# Editing a minibinder against a TrmH family RNA methyltransferase

The binder covers a surface of loops and helices on a TrmH family RNA methyltransferase from the Patescibacteria group. Several arginines and a lysine give this patch positive charge, alongside a tyrosine and some aliphatic side chains.

Target sequence: MHMNLVIIAHNIRSAYNIGAIFRAADGMGAKKIYLTGYSACPHTEKYVYLRPHEKMISKTALGAEKSIAWVYFKSIGQALKGLKSEGFEIVALEQHPSSIPYSKYRPAGKVAMVVGNEPRGIDARILRQCDRIIEIPMRGQKNSLNVAVALGVAGYGILEADARRNTKQKICHSKRNKR

Starting minibinder, 71 residues: VQEIADELYVELQELFYGDQYEKTKNLSEDEQIDIVVEFLREVNKPEVIEIILKSLEDDLWDVEEIKKRLQ

Modelled complex:
């Protein structure tokens, strides 16, 4: 897998959803999780006992919080500044008039995907700082998916599409070189 | 002062992203700025307000508009 995907979990309200995000990110092969703002964090060695939100994270992460790298930033602007300076394309996962379906998104080599607060989504001020907004088309009665489920659908989807693109390019180069 | 400002910033975040989100989720950006301005007026301590404004700026709020309305 050539694409470097990191996840920005911004202002996530539920510690259970944080744990689910860790599990999805680990499963798809994301490189790192940036927990920002209101988002709860997994247990660290700083505390002897597990706080309530850390127990909730553990219940849904099922150990993924110990295998995938993560970092916390109080403010998302600092995380975005660092990631942009490292060459990451910033992509919001959000239903929005300016969004495109995730299946039509062609990822850069480095992508930071933002997922947001369960009831509010991603604030407009944040969306204005994103290079792209992608969505999962909704075809039923519900207007949105659970944030971790949405991450799973879009994250696996763009990683798989990127993998197929790299395989096709490798085959083309091999045939040309034989000539 | 930093510690007090950090605690107050968490309280502000609770209004938008916590269990009380229903009160603010349908507000326009303009109305959200008014909520922040009202919050800062209740703080009413310039050194604390300055630290909170830094956090708001780092969270990409339009702090120039907030400062304008505080006057």

All structures and binding effects here are model predictions, and experiments might show otherwise. Every edit is made on the binder, beginning from the best design so far, called the parent.

## Variant 1

What follows from Glu7Lys and Ser55Tyr, when Glu7 has no lasting contact and Ser55 hydrogen-bonds to target Lys74?

Computed binding goes down sharply. No reliable bound arrangement emerges, so contacts cannot explain the loss.

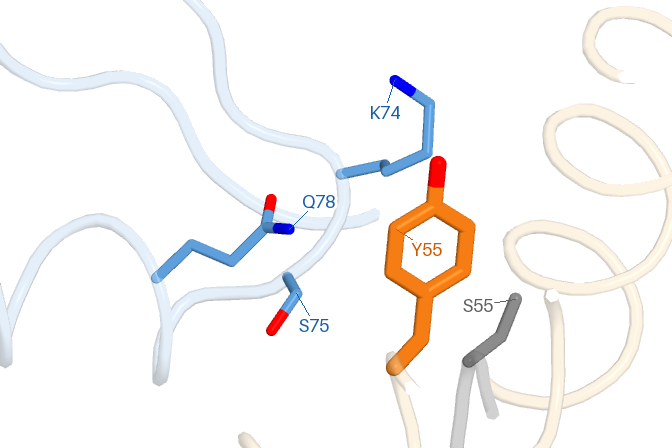
Ser55Tyr near target Lys74, Ser75 and Gln78, with the old side chain gray, the new one orange and target residues blue. Only one of the repeated predictions is pictured each time, with dashes for its possible hydrogen bonds; only those that persist from model to model count as bonds in the text.

## Variant 2

Binder Tyr9 rests against target Lys74, while binder Phe16 and Gln32 hydrogen-bond to target Arg120. Binder Tyr17 nestles among target loops, hydrogen-bonding to target Asp123 and Arg125. How do Tyr9Arg, Phe16Met, Tyr17Phe and Gln32Met fare?

They are predicted to be very damaging, leaving the binder's placement uncertain. Lost hydrogen bonds and aromatic packing may both contribute.

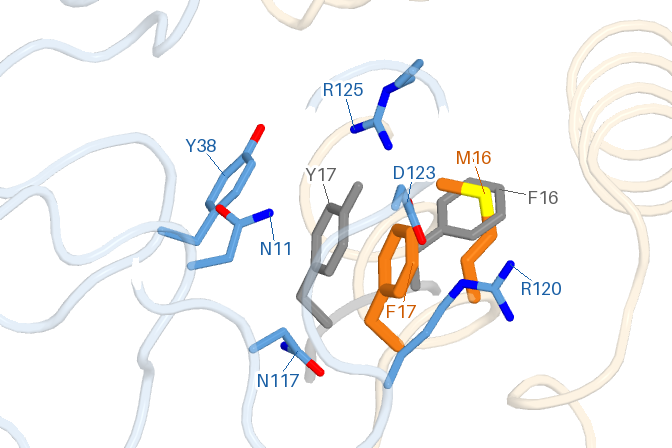
Tyr17Phe and Phe16Met near target Tyr38, Arg120 and Asp123.

## Variant 3

Binder Asp6 forms a salt bridge with target Lys74, and binder loop residue Leu60 lies against target Gly77, Ile126 and Gln129. What do Asp6Glu and Leu60Val do?

Predicted affinity is much lower, with no dependable complex. Both edits preserve chemical character, suggesting that length or shape matters.

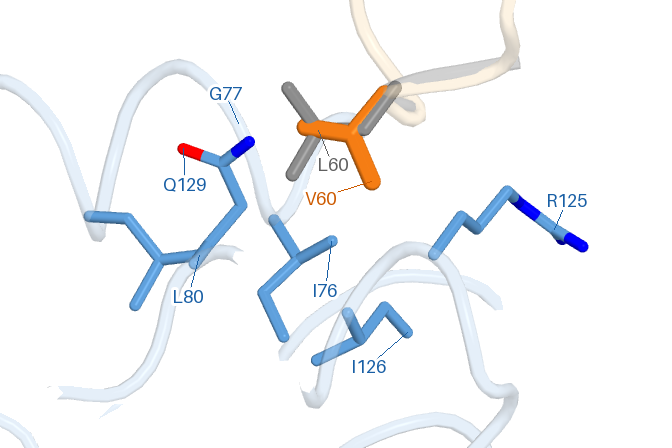
Leu60Val near target Gly77, Ile126 and Gln129.

## Variant 4

Binder Glu29 pairs with target Arg128, Pro46 has no steady partner, and Ser55 and Leu60 meet target Lys74 and Ile126, respectively. What about Glu29Asp, Pro46Glu, Ser55Tyr and Leu60Gly?

The variant underperforms in silico. Asp29 switches to target Arg125, Tyr55 meets target Ser75 and Gln78, and Gly60 only grazes the surface. Lost leucine packing is one plausible cause.

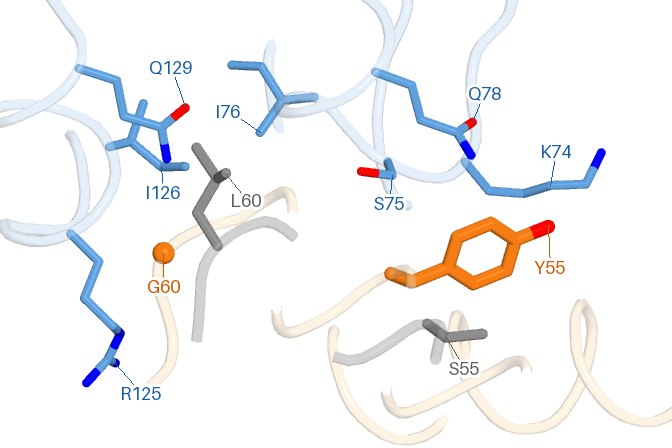
Leu60Gly and Ser55Tyr near target Ser75, Gln78, Arg125 and Gln129.

## Variant 5

Binder Asp59 hydrogen-bonds to the backbone of target Ile76, and Leu60 touches target Gly77. How do Asp59Tyr and Leu60Val affect the design?

Computed binding drops steeply, and the binder cannot be placed reliably. Tyrosine may disrupt the backbone bond, though valine could also be responsible.

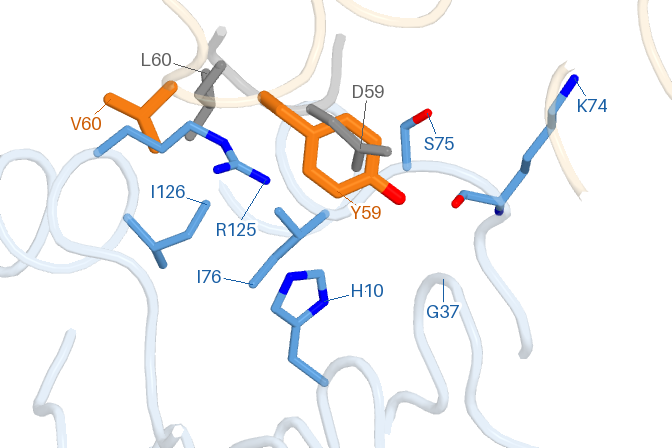
Asp59Tyr and Leu60Val overlaid on the parent's pose, near target Ser75, Ile76 and Ile126.

## Variant 6

Binder Tyr17 touches target Asn11, Tyr38, Asn117, Arg120 and Asp123, while Asp58 shares a backbone hydrogen bond with target Gly77. What comes of Tyr17Val and Asp58Asn?

The variant is predicted to bind far more weakly, without a settled position. Asparagine could keep a backbone bond, making the lost ring the likelier cause.

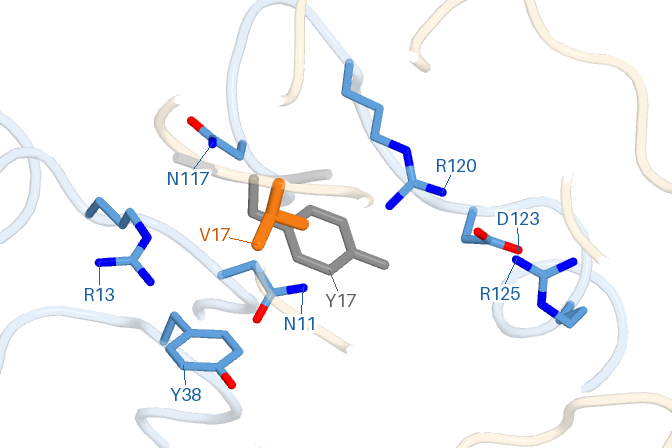
Tyr17Val near target Asn11, Tyr38 and Asp123.

## Variant 7

Binder Phe16 and Tyr17 touch target Arg120, Ser55 bonds to target Lys74, and Trp61 leans on target Arg125. What happens with Phe16Asn, Tyr17Leu, Ser55Leu and Trp61Gln?

Predicted affinity is far lower, and no trustworthy complex appears. Removing three aromatic side chains probably costs considerable packing.

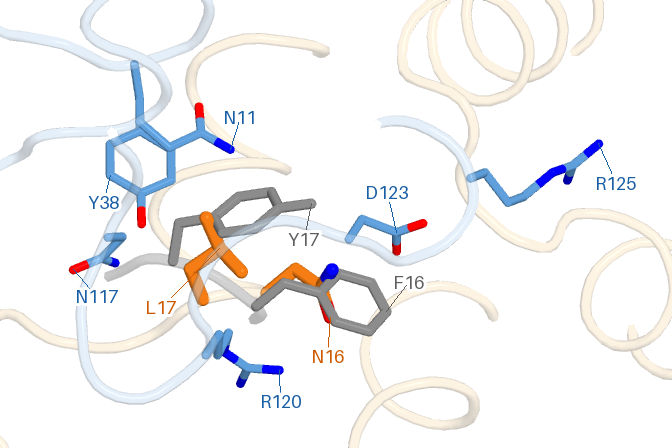
Tyr17Leu and Phe16Asn near target Tyr38, Asn117 and Arg120.

## Variant 8

Gln32, in the binder's second helix, hydrogen-bonds to target Arg120, and Leu60 touches target Gly77, Ile126 and Gln129. How do Gln32Glu and Leu60Phe fare?

Computed binding goes up greatly, and this becomes the parent. Glu32 forms salt bridges with target Arg120 and Arg125, while Phe60 extends the packing to target Leu80 and Arg125. Complementary charge and a broader nonpolar face may both help, but neither edit is tested alone.

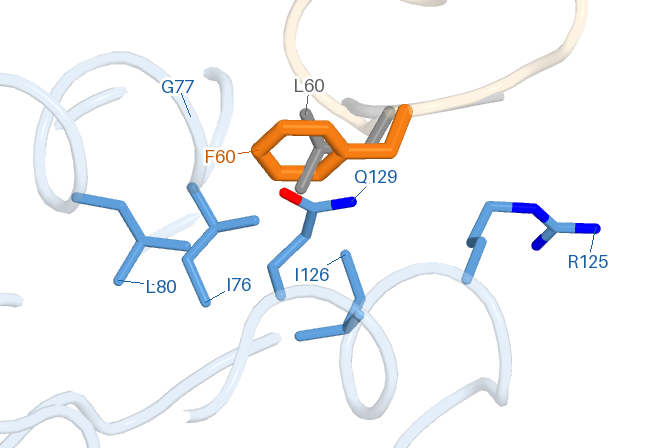
Leu60Phe near target Leu80, Arg125 and Ile126.

## Variant 9

In this parent, Glu7 lacks a steady contact and the Ser55 backbone hydrogen-bonds to target Ser75. What do Glu7Lys and Ser55Tyr do here?

They are predicted to be tolerated, with little change, and are not kept. Tyr55 retains the backbone bond and lies against target Lys74. The contrast with variant 1 suggests that a sturdier interface absorbs these edits.

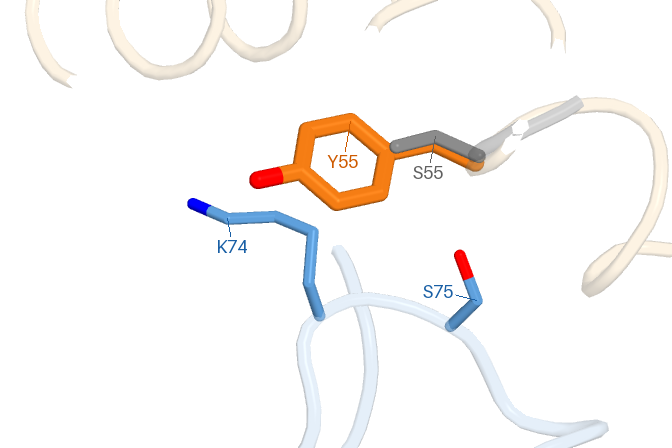
Ser55Tyr near target Lys74 and Ser75.

## Variant 10

Binder Glu32 pairs with target Arg120 and Arg125, and Phe60 spans two target helices. What follows from Glu32Gln and Phe60Gly?

Predicted affinity is lower. Gln32 offers just a hydrogen bond to target Arg125, and Gly60 hardly reaches the target, consistent with losing both charge pairing and packing.

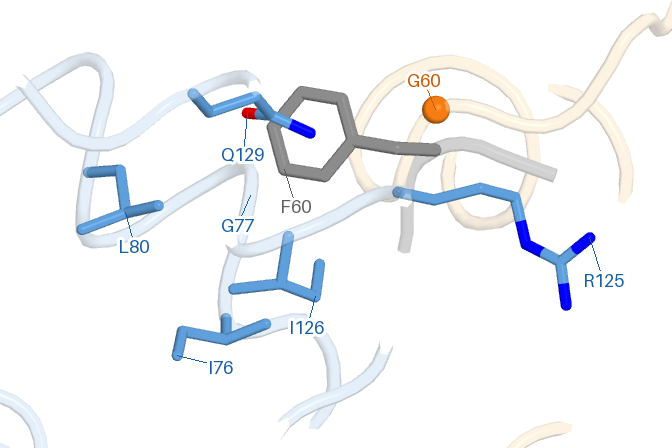
Phe60Gly near target Leu80, Arg125 and Gln129.

## Variant 11

Binder Glu14 hydrogen-bonds to target Tyr38, Asp19 pairs with target Arg13, Tyr21 touches target Arg13 and Pro119, and Lys25 brushes target Arg120. What about Glu14Met, Asp19Glu, Tyr21Lys and Lys25Tyr?

This variant underperforms badly in silico. Tyr25 gains packing against target Pro119 and Arg120, but the hydrogen bond, the salt bridge and the contacts at binder position 21 disappear, probably outweighing that gain.

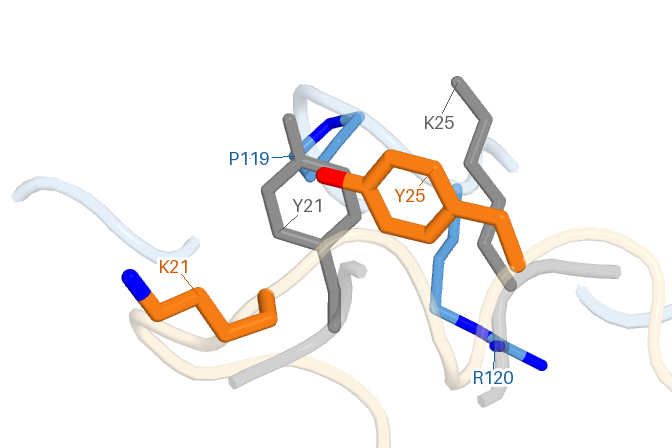
Tyr21Lys and Lys25Tyr near target Pro119 and Arg120, with the parent overlaid on the new pose.

## Variant 12

Binder Glu14 bonds to target Tyr38, and Glu32 bridges two target arginines. What is the effect of Glu14Arg and Glu32Trp?

Computed binding goes down. Arg14 and Trp32 merely rest against target Tyr38 and Arg120, respectively. The lost polar bonds and more positive charge likely suit this basic surface poorly.

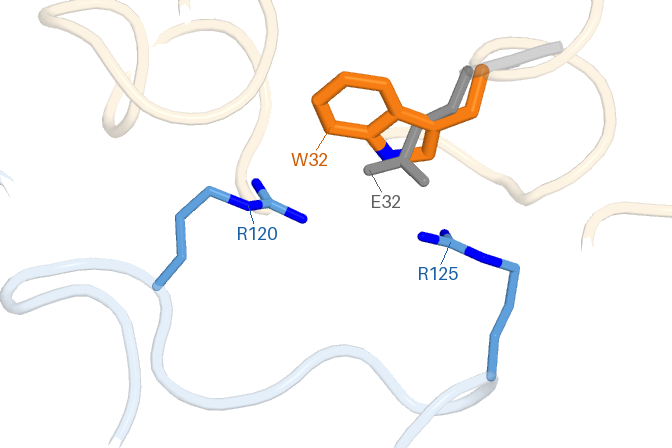
Glu32Trp near target Arg120 and Arg125.

## Variant 13

Binder Phe16 lies against target Arg120, and Phe60 reaches from target Leu80 to Ile126. How do Phe16Tyr and Phe60Trp compare?

The pair is predicted to be severely damaging. Tyr16 hydrogen-bonds to target Arg120, but Trp60 loses touch with target Arg125 and Ile126, hinting that the larger ring fits awkwardly.

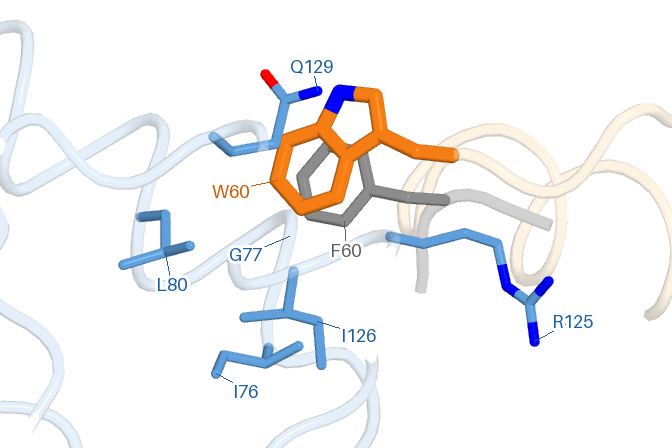
Phe60Trp near target Leu80, Arg125 and Ile126.

## Variant 14

Binder Tyr21 touches target Arg13 and Pro119, while Phe60 sits against the target helices. What comes of Tyr21His and Phe60Tyr?

The variant is predicted to bind more weakly. His21 hydrogen-bonds to target Arg13, and Tyr60 keeps the ring's contacts while adding target Ile76, so the contacts offer no clear explanation.

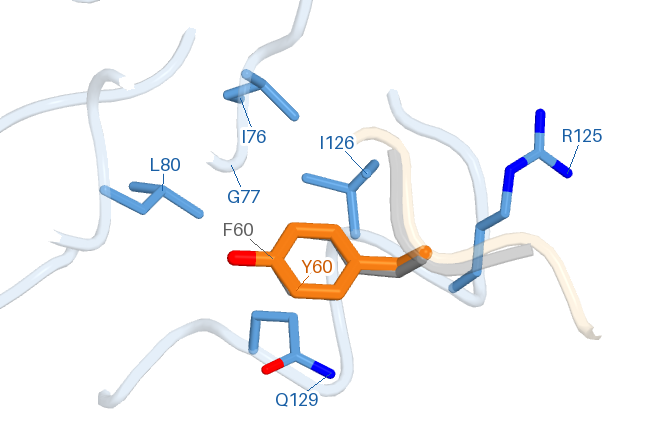
Phe60Tyr near target Ile76, Leu80 and Ile126.

## Variant 15

Binder Tyr9 touches target Lys74, Glu14 bonds to target Tyr38, Leu15 has no lasting contact, and the Ser55 backbone bonds to target Ser75. What happens with Tyr9Ala, Glu14Gln, Leu15Lys and Ser55Tyr?

Predicted affinity is higher, and all four edits carry forward. Gln14 keeps the bond to target Tyr38, while Ala9 and Lys15 make no steady contact. Tyr55 lies against target Lys74, perhaps replacing Tyr9, although binder Asp6 loses its salt bridge there. No single edit can take the credit.

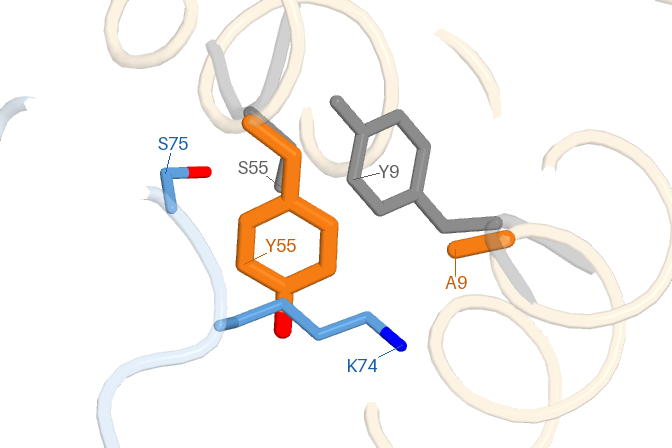
Ser55Tyr and Tyr9Ala near target Lys74 and Ser75.

## Variant 16

Binder Asp59 bonds to the backbone of target Ile76, which Phe60 also touches. What do Asp59Leu and Phe60Trp do?

Computed binding goes far down. Leu59 only skims the target, Trp60 loses target Ile76 and Arg125, and nearby backbone bonds to target Ser75 and Gly77 vanish. The edits may unseat this whole stretch.

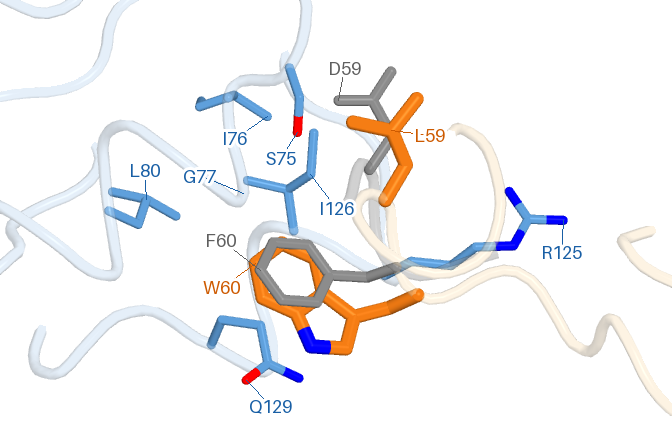
Phe60Trp and Asp59Leu near target Ser75, Ile76 and Gly77.

## Variant 17

With Asp59 bonded to target Ile76 and Phe60 against the target helices, how do Asp59Phe and Phe60Ile fare?

They are predicted to be highly damaging, with no convincing bound structure. Losing the hydrogen-bond acceptor at 59, the flat ring at 60, or both could explain it.

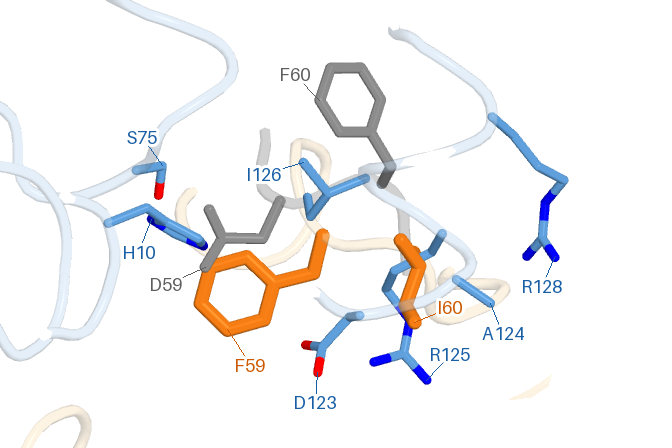
Phe60Ile and Asp59Phe overlaid on the parent's pose, near target Ser75, Arg125 and Ile126.

## What this target wants from a binder

Variant 15 is the best design overall and far outperforms the start in silico. It carries Tyr9Ala, Glu14Gln, Leu15Lys, Gln32Glu, Ser55Tyr and Leu60Phe.

Final sequence: VQEIADELAVELQQKFYGDQYEKTKNLSEDEEIDIVVEFLREVNKPEVIEIILKYLEDDFWDVEEIKKRLQ

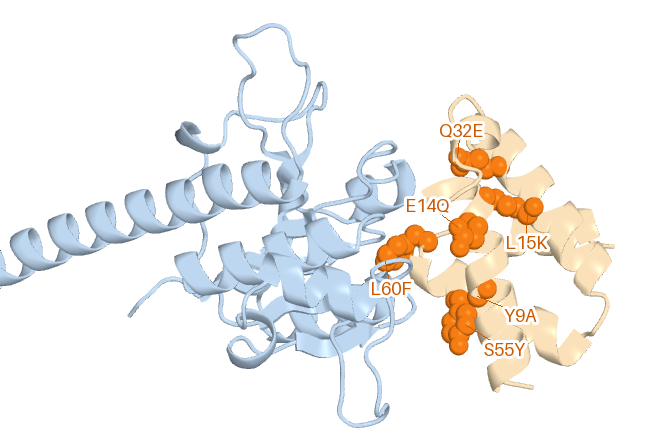
The final complex, with the target pale blue, the binder pale orange and side chains that differ from the start as orange spheres.

The predictions favor acidic side chains facing the target's arginines: binder Glu32 for target Arg120 and Arg125, and binder Glu29 for target Arg128. They also favor aromatic packing, with binder Tyr17 and Tyr21 against the target loops and Phe60 across its helices. Hydrogen bonds complete the interface, from binder Asp59 to the target backbone and from glutamine or glutamate at binder position 14 to target Tyr38. Binder Tyr55 is accommodated once Glu32 and Phe60 are present.

The predictions disfavor replacing binder Tyr17, putting hydrophobic residues at 59, giving up the charge at 32, or exchanging Phe60 for glycine, isoleucine, tyrosine or tryptophan. Because every variant combines edits, each of these preferences remains an inference.